User: The target is a two-component system response regulator from Sphingomonas.

Target sequence: MAKKVLVVEDNELNLKLFCDLLRAHDWAAEPVRDGREAVERARAFRPDLIVMDIQMPHVTGYELILALKADAELRRIPIMAVTAYAGRDDEDRIRGAGADAYVSKPISLARFMDSVNRLA

Starting binder: MSEEEKKRIKELFRRIERAQAEYAKKNGKPPPLSDTFRYLKEQFPKVEKGKIDADEYEENLELILEKLEE

In silico complex, binder last:
């Protein structure tokens, strides 16, 4: 059975591209456009990996990582953070929240898939 | 959107189309991400109107090209 990935991203084009890229690499990808739904969708879908865009309206990926890692069932799911921010302070904050990997935009295919494969 | 940005994006469309053809020729298989590219092209009017960020759109096209050329 294919491994499952939840992709949380408000940008419709990014969401489609990331999901389709992961599917081309044999993942079953579930898209979440509205970050406010991410925790409930993670509970229902039970993914093996979460790909989380940090910059989103209404709720940040940082807040979502904290919420996911505070949940007794969901905290075991690895989280790969994707972000436009490349500063050390931002990376430290994201990792401090519980992200298991961090990939900056613009992403390269090799780095994106290397991180996915390391966390799987 | 500037005329320069528009030209870069249109050139990326042509590069991706060439890469798709080369992939099919080399591998005897349909190129990956064909539906994804079609979808992105359908969204180009939104990019022209400023409803979609042109830099991110261009980055997404470049990622498709990277996949086709790996």
């Amino acid at each position: 059975m294919a491994k499952k990935v939840l992709v949380v991203e408000d940008n419709e084009l990014n969401l489609k591209l990331f999901c389709d890229l992961l599917r081309a690499h044999d993942w079953a990808a579930e898209p979440v456009r509205d970050g406010r739904e991410a925790v409930e969708r993670a509970r229902a879908f039970r993914p093996d990996l979460i790909v989380m865009d940090i910059q989103m309206p209404h709720v940040t990926g940082y807040e979502l990582i904290l919420a996911l890692k505070a949940d007794a069932e969901l905290r075991r799911i690895p989280i790969m953070a994707v972000t436009a921010y490349a500063g050390r302070d931002d990376e430290d904050r994201i990792r401090g929240a519980g992200a298991d990997a961090y990939v900056s935009k613009p992403i390269s295919l090799a780095r994106f898939m290397d991180s996915v494969n390391r966390l799987a | 959107m500037s005329e320069e940005e528009k030209k870069r994006i249109k050139e990326l469309f042509r590069r991706i189309e060439r890469a798709q053809a080369e992939y099919a020729k080399k591998n005897g298989k349909p190129p990956p991400l064909s539906d994804t590219f079609r979808y992105l092209k359908e969204q180009f009017p939104k990019v022209e109107k400023g409803k979609i960020d042109a830099d991110e759109y261009e980055e997404n096209l470049e990622l498709i090209l990277e996949k086709l050329e790996e």

Model: Nothing here is measured; every structure and every effect on binding is predicted.

User: Tell me if mutating the binder's Glu66 to His compromises binding.

Model: Yes, predicted binding is severely compromised. Glu66, in the binder's third helix, lies against the target's Leu109 and hydrogen-bonds to its backbone. With histidine, no reliable bound arrangement emerges. A carboxylate on a flexible arm suits an exposed backbone amide, and the ring may be unable to take its place.

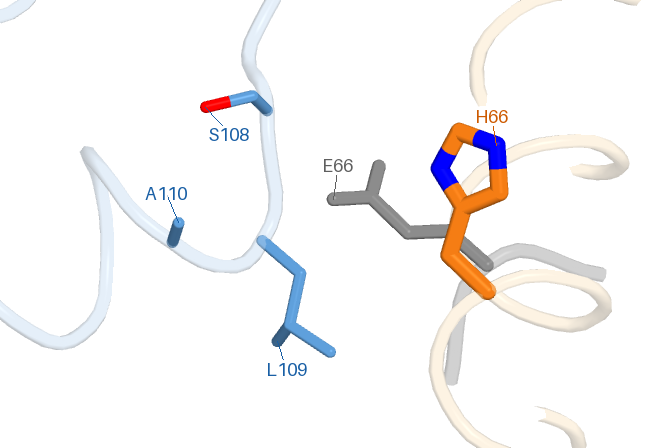
Glu66 to His near the target's Ser108, Leu109 and Ala110, with the old side chain gray, the new one orange and target residues blue. Dashes in these pictures mark polar contacts in a single prediction; a bond that most other predictions lack is treated as absent in the text.

User: Does Tyr57 to Met make this a weaker binder?

Model: Yes, it is predicted to be weaker than the parent, the best design so far. Tyr57, also in the third helix, rests on the target's Leu13. Methionine makes no lasting contact, and the binder sits differently. A broad ring probably covers that leucine better than a thin, flexible chain.

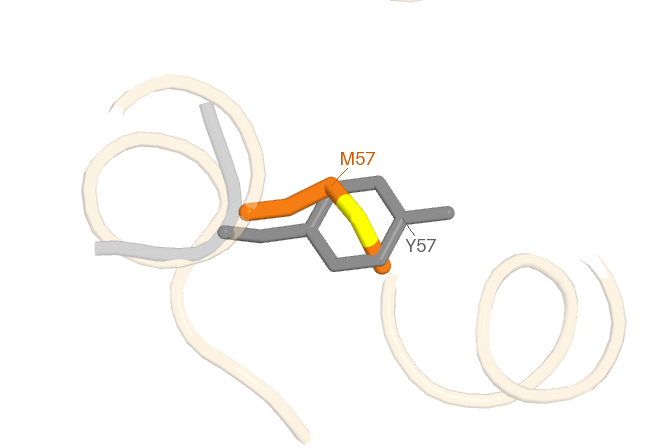
Tyr57 to Met, with the old binder laid onto the new pose and no target residue near enough to draw.

User: Does Glu66 to Asn leave affinity intact?

Model: No, predicted affinity drops sharply. Asparagine still touches the target's Leu109, but the backbone hydrogen bond is gone, and the binder's Tyr39 stops packing against the target's Glu12. Shorter and uncharged, asparagine seems unable to make the bond, and contact with Leu109 alone appears insufficient.

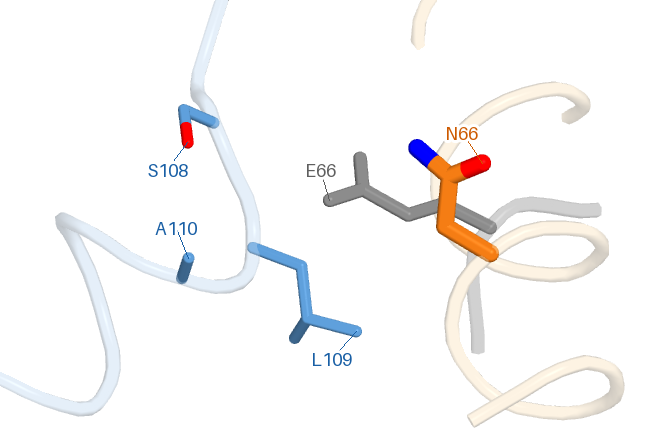
Glu66 to Asn beside the target's Ser108, Leu109 and Ala110.

User: Does binding get worse or better with Gln43 to Asn?

Model: Better, according to the prediction, so this becomes the parent. Both amides touch the target's Leu13 from the binder's second helix. Elsewhere, the binder's Lys46 gains a salt bridge to the target's Glu12, while its Tyr39 and Lys67 stop packing on the target's Glu12 and Leu21, respectively. The shorter side chain may let this helix settle more comfortably, though the contact at position 43 itself doesn't explain the gain.

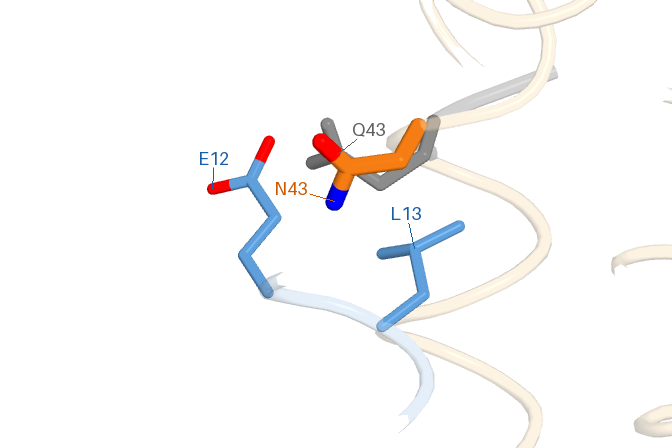
Gln43 to Asn with the target's Glu12 and Leu13.

User: Tell me whether Lys67 to Glu harms binding.

Model: Yes, modelled binding suffers. Lys67, late in the third helix, lies against the target's His25 and Leu109 and hydrogen-bonds to the histidine. Glutamate keeps all of that and also reaches the target's Leu21, while the binder's Tyr39 packs on the target's Glu12 again. These contacts don't account for the decline, though the reversed charge might contribute.

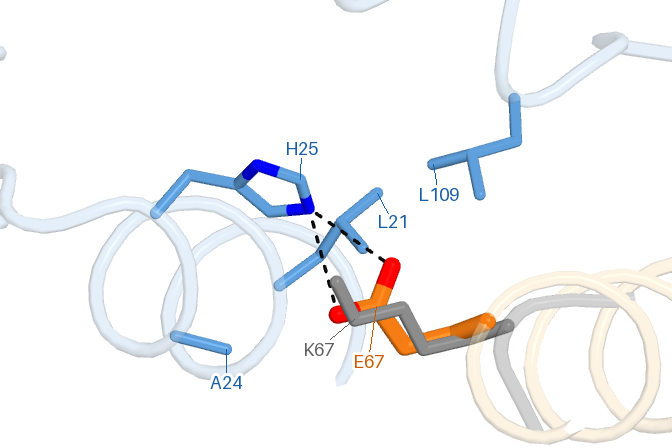
Lys67 to Glu among the target's Leu21, Ala24, His25 and Leu109.

User: Is the binder weaker with Lys46 to Leu?

Model: Yes, much weaker in the prediction. In the parent, Lys46 reaches from the second helix to form a salt bridge with the target's Glu12. Leucine cannot pair with a charge, and the variant has no dependable placement on the target. Losing the bridge may matter, but so may putting a greasy side chain in a polar spot.

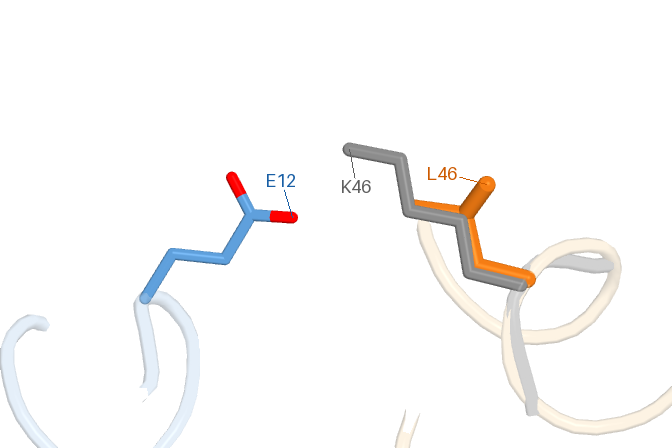
Lys46 to Leu near the target's Glu12, with the variant laid onto the parent's pose.

User: Does affinity survive Asn60 to His?

Model: Not fully; computed affinity falls. Asn60, in the middle of the third helix, hydrogen-bonds to the target's Asn14 and touches its Leu17. Histidine keeps both and adds packing on the target's Leu13 and Asn14. However, the binder's Tyr57 comes off Leu13, its Ile64 comes off Leu17, and its Lys46 loses the salt bridge. The larger ring probably makes its contacts at its neighbors' expense.

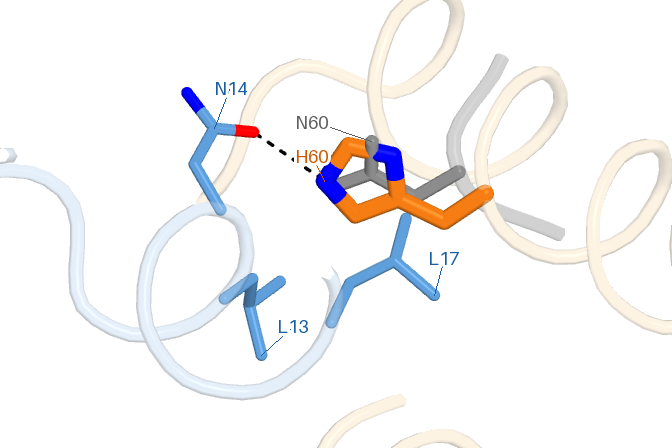
Asn60 to His with the target's Leu13, Asn14 and Leu17.

User: Can you tell me whether binding gets worse or better with Glu56 to Phe?

Model: Far worse, the prediction says. Glu56, early in the third helix, hydrogen-bonds to the target's Asn14 and forms a salt bridge with its Lys105. Phenylalanine can do neither, and no trustworthy complex is found. A bulky nonpolar ring seems ill suited to these polar partners.

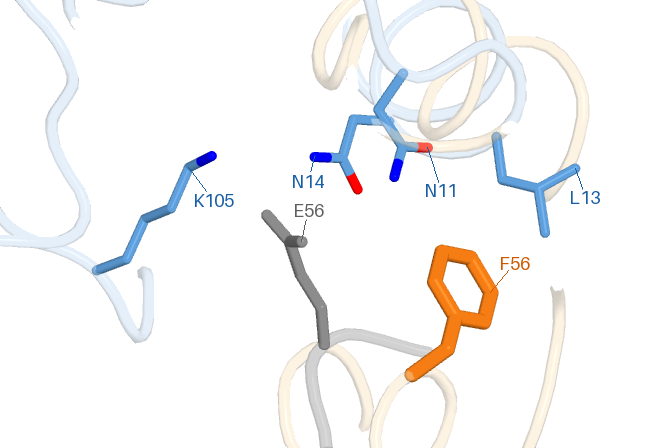
Glu56 to Phe near the target's Asn11, Leu13, Asn14 and Lys105, with the variant laid onto the parent's pose.

User: Tell me if Glu66 to Tyr compromises binding.

Model: It does, heavily, in the model. Glutamate's packing and backbone hydrogen bond at the target's Leu109 disappear, and tyrosine finds no stable contact of its own. The binder's Leu33 also leaves the target's Leu21. Histidine, asparagine and tyrosine can all form hydrogen bonds, so this site seems to need glutamate's particular reach and charge.

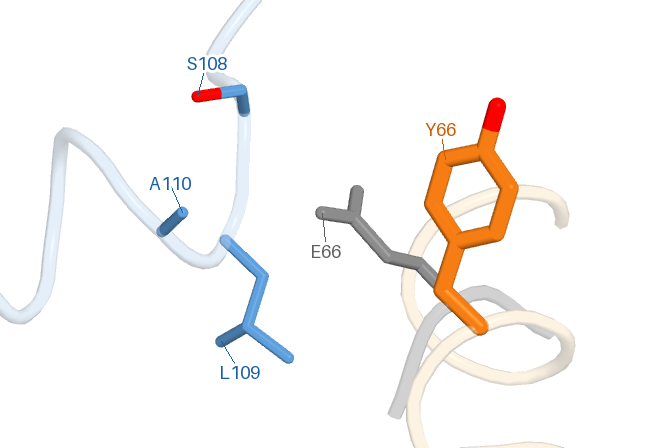
Glu66 to Tyr beside the target's Ser108, Leu109 and Ala110.

User: Does Ile52 to Met make the binder weaker?

Model: Yes, it is expected to be far weaker. Ile52, in the loop before the third helix, packs against the target's Leu13, whereas methionine has no consistent contact with the target. Both are hydrophobic, so shape is the likelier cause: branched isoleucine may hold this loop in a way that floppier methionine cannot.

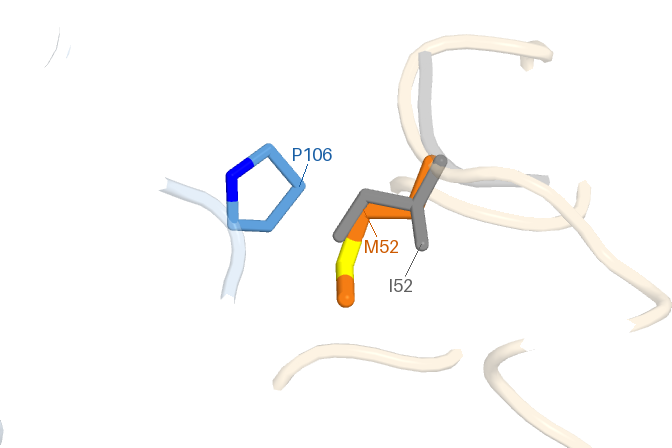
Ile52 to Met near the target's Pro106, with the old binder laid onto the new pose.

User: Does Glu56 to Gln leave affinity intact?

Model: No, predicted affinity falls steeply. The links to the target's Asn14 and Lys105 are lost, and the binder adopts another pose, in which glutamine hydrogen-bonds to the backbone of the target's Pro106 and touches its Ser108. Glutamine is nearly the same shape as glutamate, which suggests that the negative charge helps fix the binder's position.

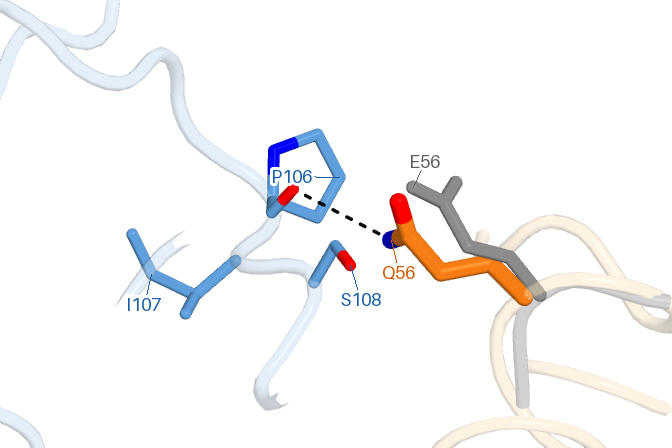
Glu56 to Gln with the target's Pro106, Ile107 and Ser108, the old binder laid onto the new pose.

User: Is binding worse or better with Tyr57 to Arg?

Model: Much worse, as modelled. Tyrosine's ring covers the target's Leu13, but with arginine the binder cannot be placed with any certainty. A long, charged side chain is probably a poor partner for that nonpolar surface.

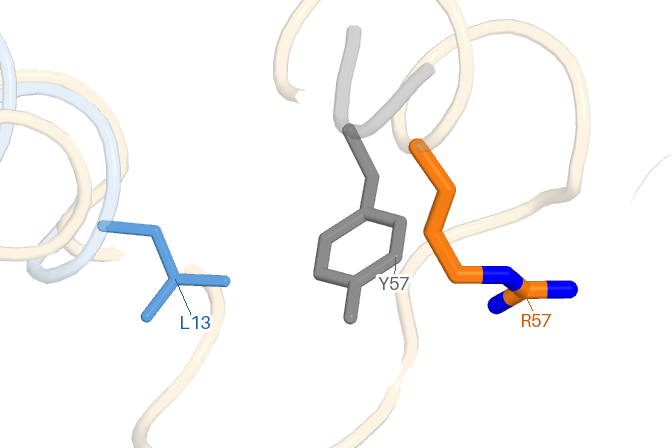
Tyr57 to Arg near the target's Leu13, with the variant laid onto the parent's pose.

User: Tell me whether Asp35 to Trp undermines binding.

Model: Yes, predicted binding is badly undermined. Asp35, in the second helix, only grazes the target's Lys16. Tryptophan spreads over the target's Leu13, Lys16 and Asp20, and its backbone hydrogen-bonds to Asp20, but the binder docks differently. Fitting in so large a ring probably costs more across the interface than it earns locally.

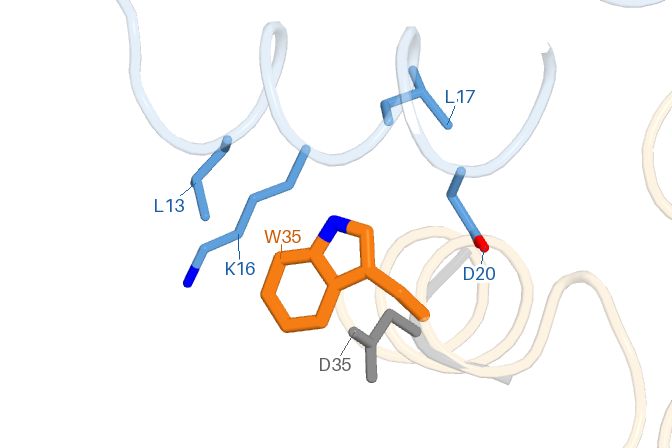
Asp35 to Trp with the target's Leu13, Lys16, Leu17 and Asp20, the old binder laid onto the new pose.

User: Does Tyr57 to Lys make this a weaker binder?

Model: Yes, far weaker by prediction. Lysine replaces the ring that sits on the target's Leu13, and no convincing binding mode remains. Methionine, arginine and lysine all fall short here, suggesting that a flexible chain cannot stand in for the ring and that positive charge makes matters worse.

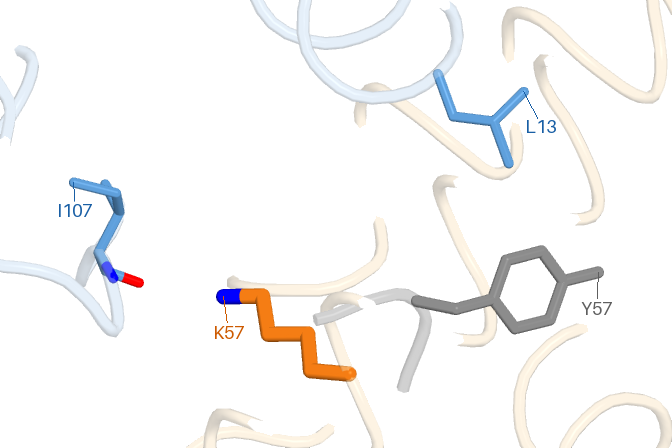
Tyr57 to Lys near the target's Leu13 and Ile107, with the variant laid onto the parent's pose.

User: Does Tyr39 to Leu leave affinity intact?

Model: Predicted affinity actually increases, and this mutation joins Asn43 in the parent. Tyr39, in the second helix, hydrogen-bonds to the target's Glu12 and packs on its Leu13 and Lys16. Leucine keeps only the packing. The binder's Thr36 shifts its packing from the target's Asp20 to Lys16, its Lys67 regains the target's Leu21, and its Lys46 loses the bridge to Glu12.

Compact leucine may fit more snugly against Leu13 and the hydrocarbon stem of Lys16. The bonds to Glu12 appear dispensable here, so the lost bridge alone may not explain the result for Lys46 to Leu.

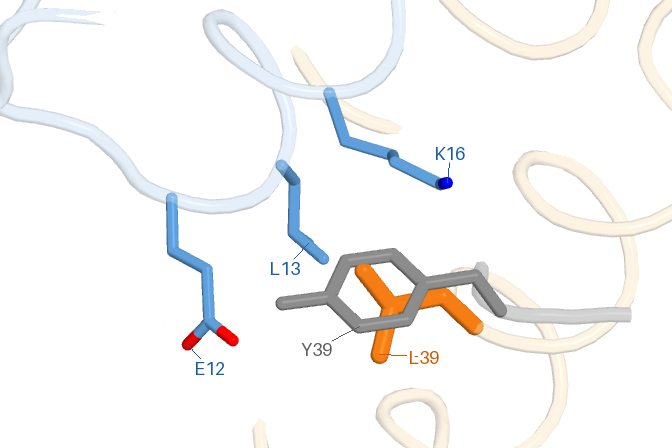
Tyr39 to Leu with the target's Glu12, Leu13 and Lys16.

User: Can you tell me whether binding gets worse or better with Glu59 to Asn?

Model: Better, in the prediction, and the mutation is carried forward. Glu59, in the third helix, simply rests on the target's Pro106. Asparagine keeps that contact and adds a hydrogen bond to the backbone of the target's Ile107. The binder's Glu56 now also packs on the target's Lys105, and its Leu63 on the target's Ser108. A short amide, able to donate as well as accept hydrogen bonds, seems to draw the helix closer to this target loop.

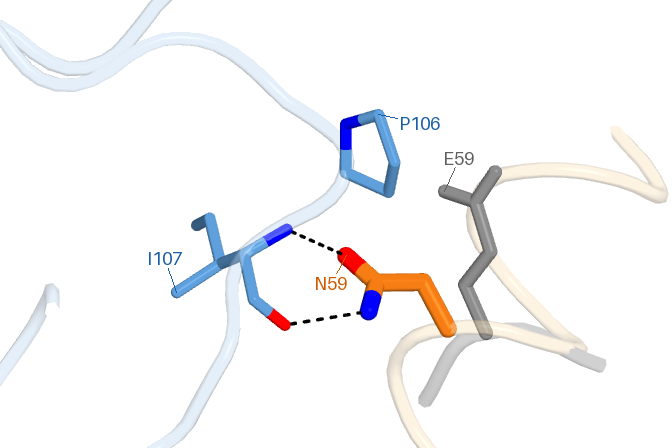
Glu59 to Asn beside the target's Pro106 and Ile107.

User: Tell me if Arg38 to Lys compromises binding.

Model: No, predicted binding is about the same, and the parent keeps Arg38. Neither side chain makes lasting contact with the target from this spot in the second helix. The binder's Glu56 stops packing on the target's Lys105, with little apparent cost. Exchanging one positive residue for another away from the interface plausibly changes little.

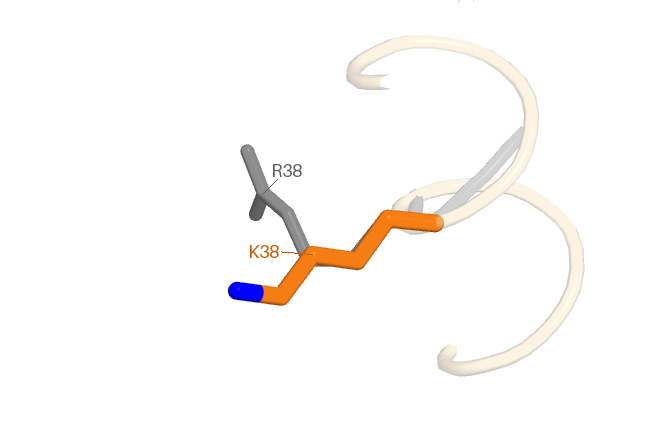
Arg38 to Lys, with no target residue close enough to draw.

User: Is the binder weaker with Lys67 to Arg?

Model: Yes, it is computed to be weaker. Arginine keeps lysine's packing on the target's Leu21 and Leu109 but loses both the packing and the hydrogen bond at its His25. The binder's Glu70 bonds to His25 instead and touches Leu109, while its Thr36 and Glu56 stop packing on the target's Lys16 and Lys105, respectively. Since glutamate and arginine both do worse, lysine's slim shape may matter along with its charge.

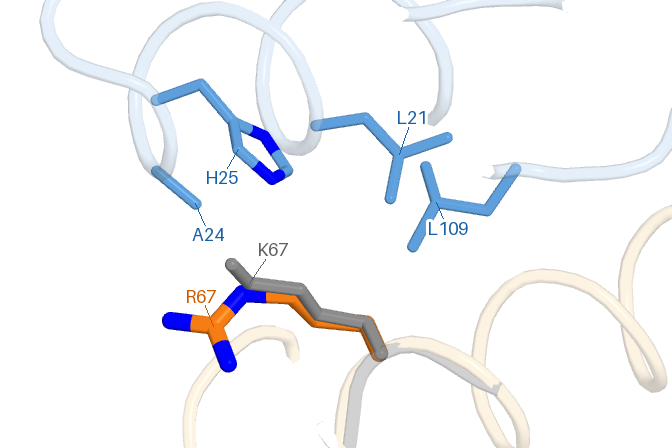
Lys67 to Arg among the target's Leu21, Ala24, His25 and Leu109.

User: Does Glu56 to Lys leave affinity intact?

Model: No, predicted affinity plunges. The hydrogen bond to the target's Asn14 and the salt bridge to its Lys105 vanish, leaving two positive side chains close together. The binder's Thr36 also loses the target's Lys16. Repulsion probably adds to the damage, but neutral phenylalanine and glutamine fare very poorly too, so the missing negative charge is the likely common cause.

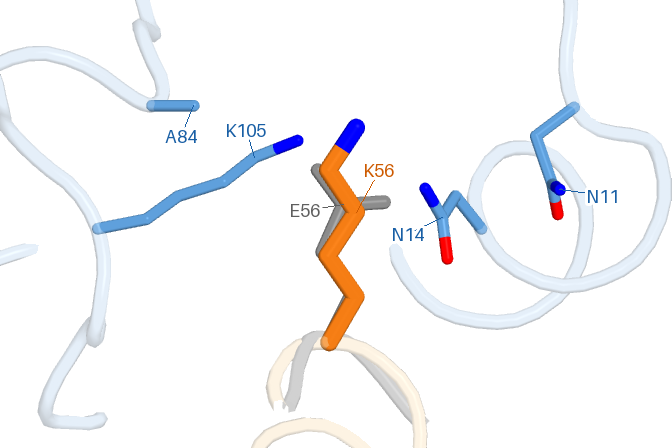
Glu56 to Lys near the target's Asn11, Asn14, Ala84 and Lys105.

User: Which design is best overall?

Model: The one combining Tyr39 to Leu, Gln43 to Asn and Glu59 to Asn. It is predicted to bind far better than the starting binder, with a confidently modelled interface.

Final binder: MSEEEKKRIKELFRRIERAQAEYAKKNGKPPPLSDTFRLLKENFPKVEKGKIDADEYENNLELILEKLEE

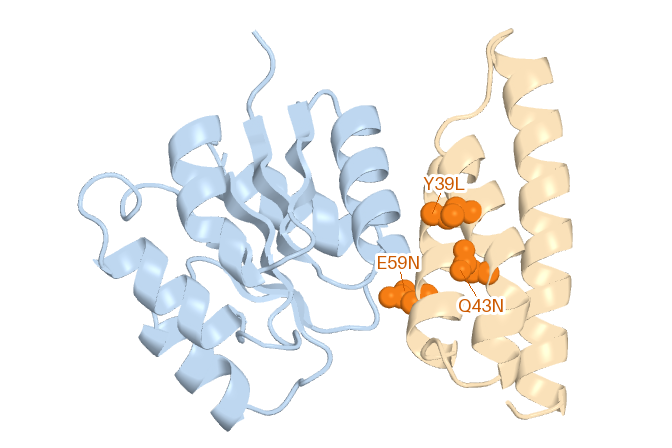
The final complex, with the target pale blue, the binder pale orange and the side chains that differ from the start as orange spheres.

User: What does this target want from a binder?

Model: The predictions favor close-fitting cover over its leucines, held in place by well-positioned polar groups. Around the target's Leu13, they favor an aromatic ring at binder position 57, compact leucine at 39, short asparagine at 43 and branched isoleucine at 52, although Ile52 no longer touches the target steadily in the final model. The binder's Leu33, Leu63 and Ile64 cover the patch formed by the target's Leu17 and Leu21, and its Thr36 hydrogen-bonds to the target's Asp20, but no step tests these positions.

Along the binder's third helix, the favored residues are Glu56 for the target's Asn14 and Lys105, Asn59 for the Ile107 backbone, Asn60 for Asn14, Glu66 for the Leu109 backbone, and Lys67 for Leu21, His25 and Leu109.

The predictions argue against replacing either of those glutamates, putting flexible or positive chains at binder position 57, placing leucine at 46, or adding bulky rings at 35 and 60. Extra contacts at one residue tend not to help when they displace its neighbors or shift the whole binder.